The binder covers a mostly helical surface of the bacterial mitomycin resistance protein mcrB, where tryptophans and other hydrophobic side chains lie among charged residues and neighboring loops. It is an 81-residue minibinder that meets this surface with its first two helices and the loop between them. All structures and binding effects described here are computed, and none is measured.

Target sequence: MSVKKNLSDLKNVGKATLRDLDILGIHSVDELVHEDATHLFEQLEKLTGKHHDPCMWDVFAAIIHEAKTGEPTSWWAWTAQRKILQKTGKLTHSSFGGRILKFM

Starting binder: SKAEKAAIKEARNLLEPADDMKEMVNSGDDADFIEMAAKQMIAALEKLAKKVKNDDLRKQLKKKRKQLKKHLKKRLKKLKQ

Modelled complex:
Amino acid sequence: MSVKKNLSDLKNVGKATLRDLDILGIHSVDELVHEDATHLFEQLEKLTGKHHDPCMWDVFAAIIHEAKTGEPTSWWAWTAQRKILQKTGKLTHSSFGGRILKFM
Amino acid sequence: SKAEKAAIKEARNLLEPADDMKEMVNSGDDADFIEMAAKQMIAALEKLAKKVKNDDLRKQLKKKRKQLKKHLKKRLKKLKQ
């Protein structure tokens, strides 16, 4: 039997983050390995139809990093990177879009 | 020292996120996310305040921790009502 990690075993993943990952269709640590934090954040806003706190990007970056490398980090280690993306306009899909498509 | 340099860097990286978290505790909507994130940050602020020897930075860490604890306690009290 291979060693399996539940999403809830990741640092920074509590009930709210599990709910959000479920909305995003992500149910395993292996699925996180291929993800991008900016994509997840923007997709979550699209799917829920609302803006989310920006530090949720930091949480997504931290758990993706842990999934890829095994290294747990505090989510605020990623805040500076997130703020650079915001200042350069790279965090959102575009200044006009990102919230247009809803599947529910 | 090397250990002191690392602690100072970590503490400086935490100051702005701590201000952001205080605002989120006061006005954010996701109660479970906010409680989890705020508690992690409060613990980290306490730990770093014990490691950092620079008096000004240590005082800032203690102040951020106190403010965040007060706002979180106030928020949690309102949620019970």

Each mutant carries a replacement in the binder and is compared with the working design, initially the starting binder. A replacement is kept only if it improves predicted binding.

## D20R

Binder Asp20, in helix 1, forms a salt bridge with target Lys83. Does the D20R mutant outperform the working design?

Prediction: No, it underperforms. Arginine pairs with target Asp53 but sits near target Arg82. Losing the original bridge and bringing positive charges together probably outweigh the new pairing.

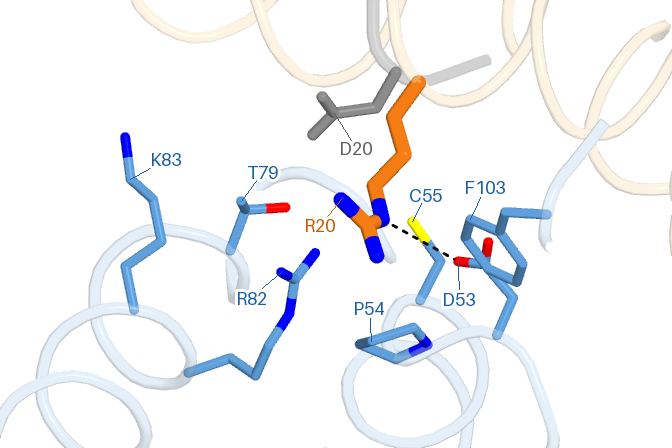
D20R, with the old side chain gray, the new one orange, and target residues including Asp53, Arg82 and Lys83 blue. The close-ups each come from a single predicted structure, whose polar contacts are dashed; the text counts only contacts that most of the models share.

## L14H

Binder Leu14, in helix 1, rests against target Trp76. Would L14H make a poorer binder?

Prediction: No, one about as good. Histidine keeps the packing and adds a hydrogen bond to Trp76, a gain perhaps offset as binder Met41 loses contact with target Trp75.

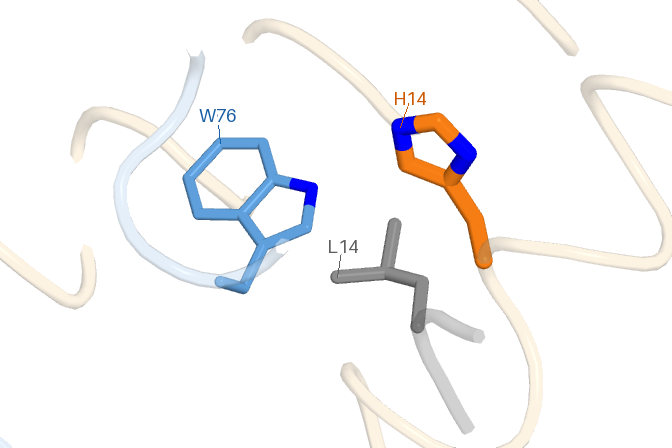
L14H beside target Trp76.

## E16D

Binder Glu16, in helix 1, also forms a salt bridge with target Lys83. Does E16D leave binding unchanged?

Prediction: Yes, essentially unchanged. The shorter aspartate makes no lasting target contact, suggesting that this bridge contributes little.

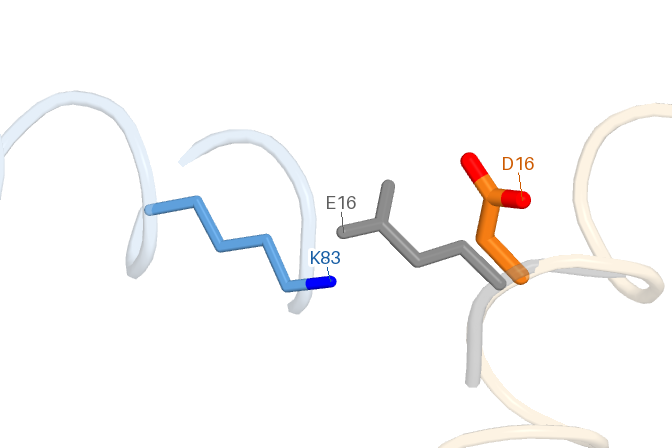
E16D with target Lys83.

## M24Q

Binder Met24, in helix 1, lies against target Asp53 and Cys55. Is M24Q expected to increase affinity?

Prediction: No, little change is expected. Glutamine only grazes target Asp53 and Pro54, so the methionine's packing appears dispensable.

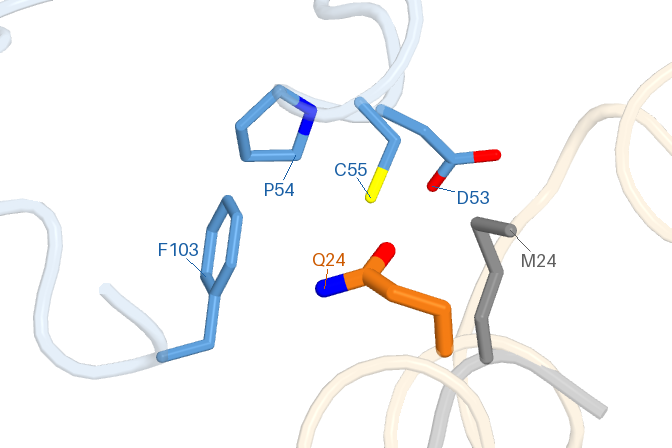
M24Q with target Asp53, Pro54 and Cys55.

## D30W

In the binder's loop, Asp30 pairs with target Arg19 while lying near the negative charge of target Asp20. Is D30W likely to reinforce the interaction?

Prediction: No, it likely undermines it. Tryptophan trades the salt bridge for packing and a hydrogen bond with target His52. Its bulky ring may suit this polar patch poorly.

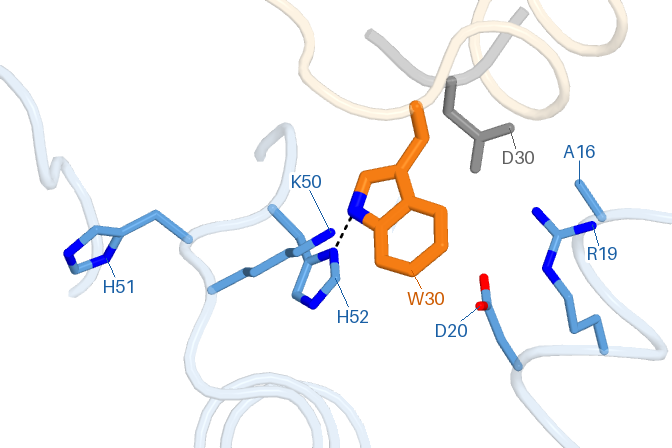
D30W with target Arg19, Asp20 and His52.

## A44L

Binder Ala44, in helix 2, touches target Trp76. Is it correct to say that A44L outperforms the working design?

Prediction: No, it underperforms. Leucine still meets Trp76, but binder Met41 loses contact with target Trp75. The larger side chain may keep the helix from settling closely.

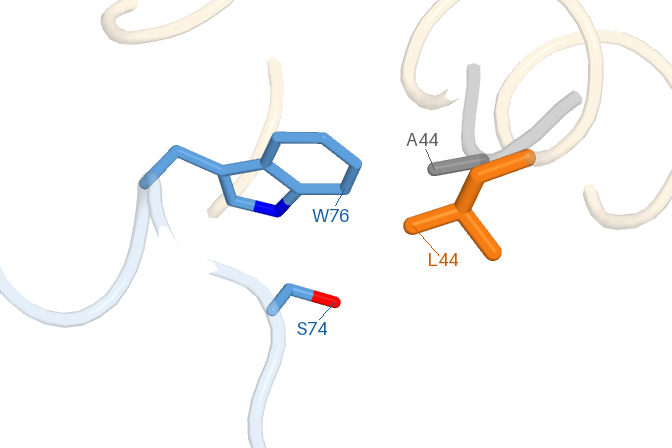
A44L with target Ser74 and Trp76.

## F33V

Binder Phe33, in helix 2, covers target Cys55, Met56 and Val59. Suppose F33V is present: does the design become a poorer binder?

Prediction: No, it is about as good as before. Valine reaches only Met56, so a smaller hydrophobic group seems sufficient here.

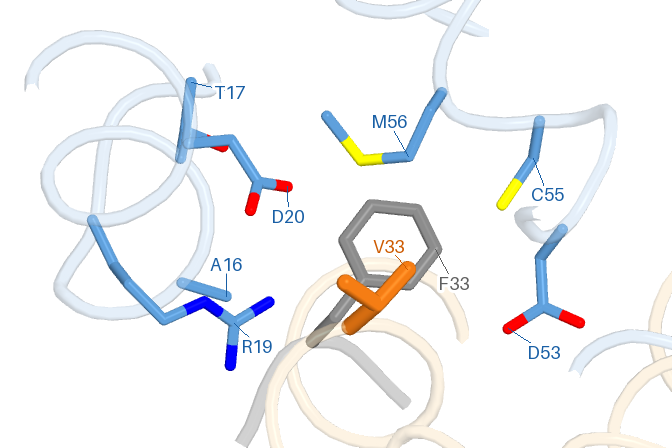
F33V with target residues including Cys55 and Met56.

## A44I

The methyl group of binder Ala44 sits against target Trp76. Does A44I leave binding unchanged?

Prediction: No, binding goes down. Isoleucine, like leucine, keeps the Trp76 contact. That both fare worse points to limited room beside the ring.

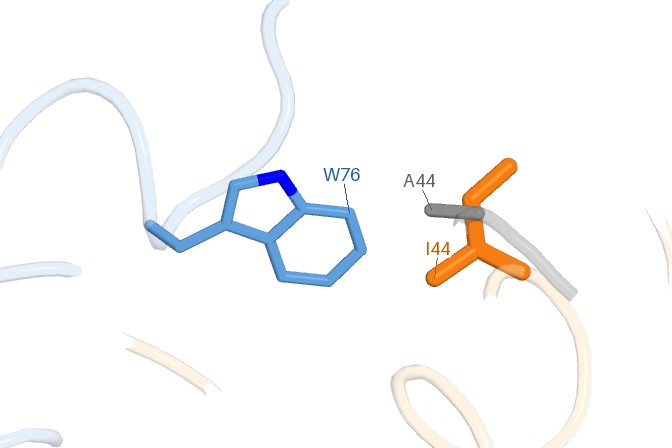
A44I beside target Trp76.

## D20S

Binder Asp20 offers its negative charge to target Lys83. Is D20S expected to raise affinity?

Prediction: No, it should stay about level. Serine has no stable target contact, while binder Asp32 now touches target Ala16. The salt bridge is apparently not essential when a small polar residue takes over.

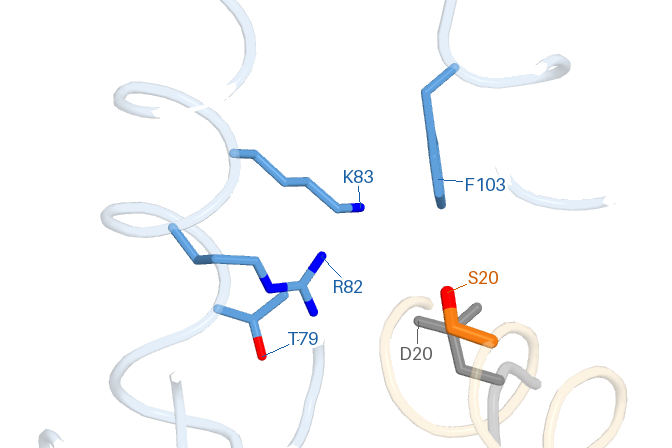
D20S with target Thr79, Arg82 and Lys83.

## D20Q

D20Q puts a longer, neutral amide in place of the binder aspartate that pairs with target Lys83. Is the interaction likely to be reinforced?

Prediction: No, it is likely weakened. Glutamine gives up the bridge and hydrogen-bonds to target Arg82. Since serine is also neutral, the extra length may be the difficulty.

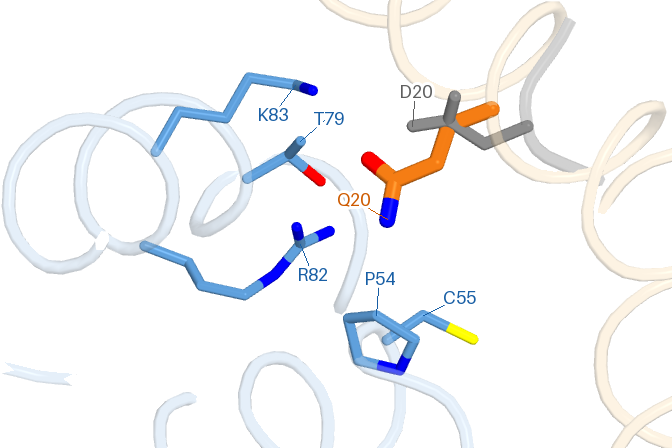
D20Q with target residues including Arg82 and Lys83.

## D30Q

Binder Asp30 bridges to target Arg19, close to target Asp20. Does the D30Q mutant outperform the working design?

Prediction: No, performance is on par. Glutamine packs against and hydrogen-bonds to target His52, its backbone bonds to target Asp53, and binder Asp32 meets target Ala16. These contacts and reduced repulsion may compensate for the lost bridge.

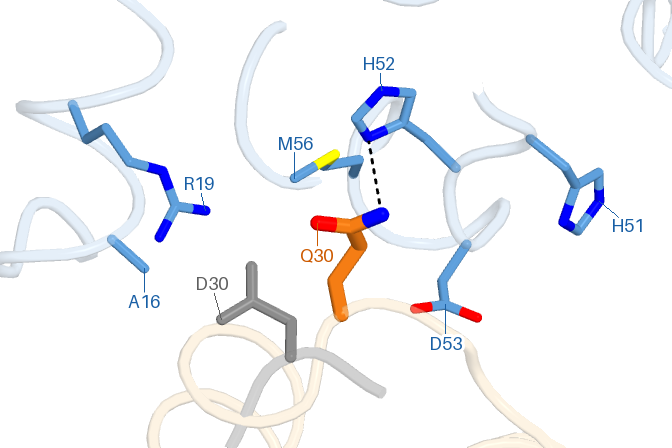
D30Q with target Arg19, His52 and Asp53.

## Q40R

Binder Gln40, in helix 2, hydrogen-bonds to target Trp75. With Q40R present, would the design bind more poorly?

Prediction: No, about equally well. Arginine leans on target Asn12 instead, while binder Asp30 bonds to the backbone of target Asp53 and leaves the vicinity of target Asp20. Gains and losses seem to balance.

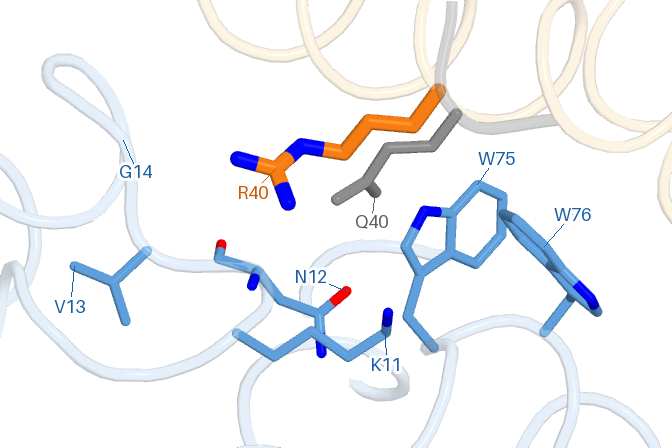
Q40R with target residues including Asn12 and Trp75.

## D20A

D20A removes the binder carboxylate that pairs with target Lys83. Does binding stay unchanged?

Prediction: No, it goes down. Alanine holds no steady contact, and binder Asp32 touches target Ala16, just as with serine. The contacts do not explain the difference, though serine's hydroxyl may better suit the charged surroundings.

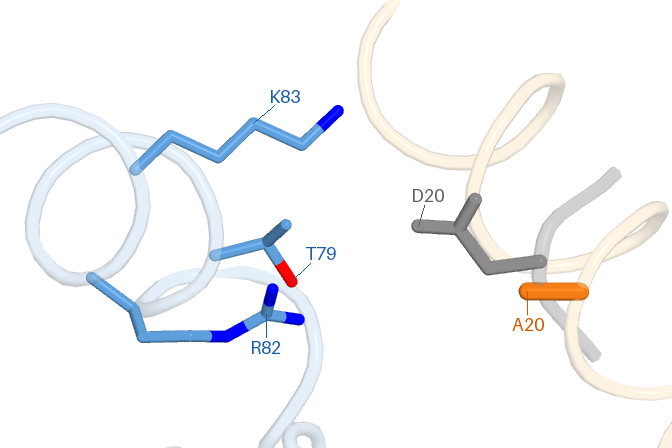
D20A with target Thr79, Arg82 and Lys83.

## D30K

Binder Asp30 faces an opposite charge in target Arg19 and a like charge in target Asp20. Is the reversal D30K expected to increase affinity?

Prediction: No real change is expected. Lysine forms a salt bridge with target Asp20, probably an even trade in a patch that offers a partner for either charge.

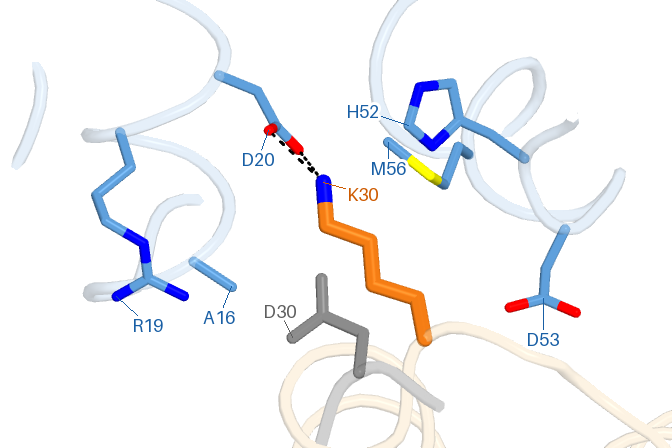
D30K with target residues including Arg19 and Asp20.

## P17L

Binder Pro17, within helix 1, sits against target Trp76 and Thr79. Is P17L likely to reinforce the interaction?

Prediction: Yes, it likely does, and P17L enters the working design. Leucine touches the same residues but may fill the space better and favor a more regular helix. Elsewhere, binder Met36 and Gln40 engage target Asn12, and the backbone of binder Ala37 hydrogen-bonds to target Trp75. Gln40 gives up its own bond to Trp75, and binder Glu16 loses its bridge to target Lys83.

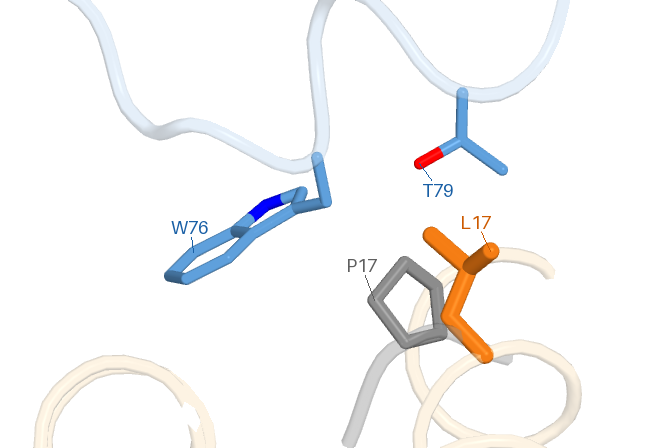
P17L with target Trp76 and Thr79.

## D32W

In the working design, now carrying Leu17, Asp32 of helix 2 lies against target Lys15 and Ala16. Does adding D32W give a better-performing binder?

Prediction: No, it underperforms by a wide margin. Tryptophan touches the same pair, but binder Met36 and Gln40 lose target Asn12, and Gln40 returns to target Trp75. Added bulk, or the loss of negative charge near Lys15, may be responsible.

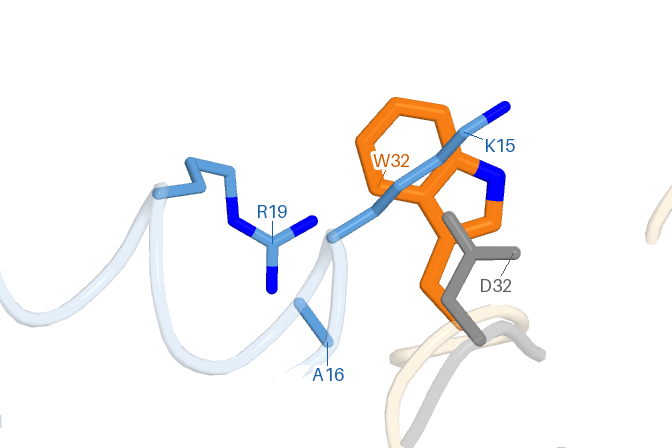
D32W with target Lys15, Ala16 and Arg19.

## A37P

Binder Ala37, in helix 2, meets target Trp75 through packing and a backbone hydrogen bond. Suppose A37P is added: is the result a poorer binder?

Prediction: No, a far better one, and A37P is kept. Proline retains both Trp75 contacts as the binder shifts on the target. Binder Met24 gains target Pro54, and binder Asp29 rests on target His51 and bonds through its backbone to target Asp53. Binder Asp30 leaves target Arg19 and Asp20, and binder Gln40 releases target Asn12. Proline often disrupts helices, but here its rigid ring may encourage a better overall fit.

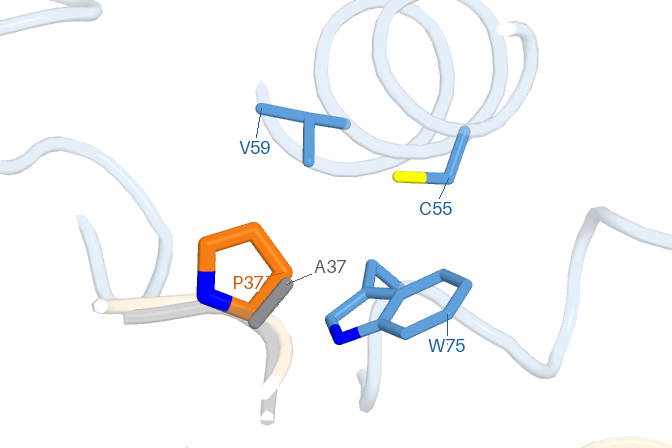
A37P with target Cys55, Val59 and Trp75.

## What the target wants

The best design overall is P17L+A37P, predicted to bind far better than the start, with a confidently modelled interface.

Final binder: SKAEKAAIKEARNLLELADDMKEMVNSGDDADFIEMPAKQMIAALEKLAKKVKNDDLRKQLKKKRKQLKKHLKKRLKKLKQ

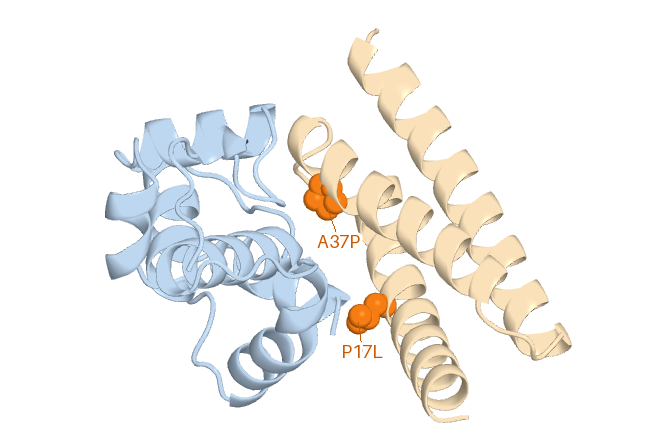
The final complex, with the target pale blue, the binder pale orange and the side chains of P17L+A37P as orange spheres.

The predictions favor close hydrophobic packing around target Trp75 and Trp76, supplied by binder Leu14, Leu17, Met21, Pro37, Met41 and Ala44. Fit seems to matter more than bulk: leucine is preferred at 17, proline at 37 and little alanine at 44. Binder Phe33 covers the patch around target Met56, though valine serves about as well in the starting design.

Around this core, the predictions favor a small polar residue at binder position 20, aspartate or serine, and a polar or charged one at 30. In the final model, binder Asp20, Asp30 and Asp32 pair with target Lys83, Lys50 and Arg19, respectively. Binder positions 14, 16, 24 and 40 each tolerate the one alternative tried. The predictions argue against arginine, glutamine or alanine at 20, leucine or isoleucine at 44, and tryptophan at 30 or, above all, at 32.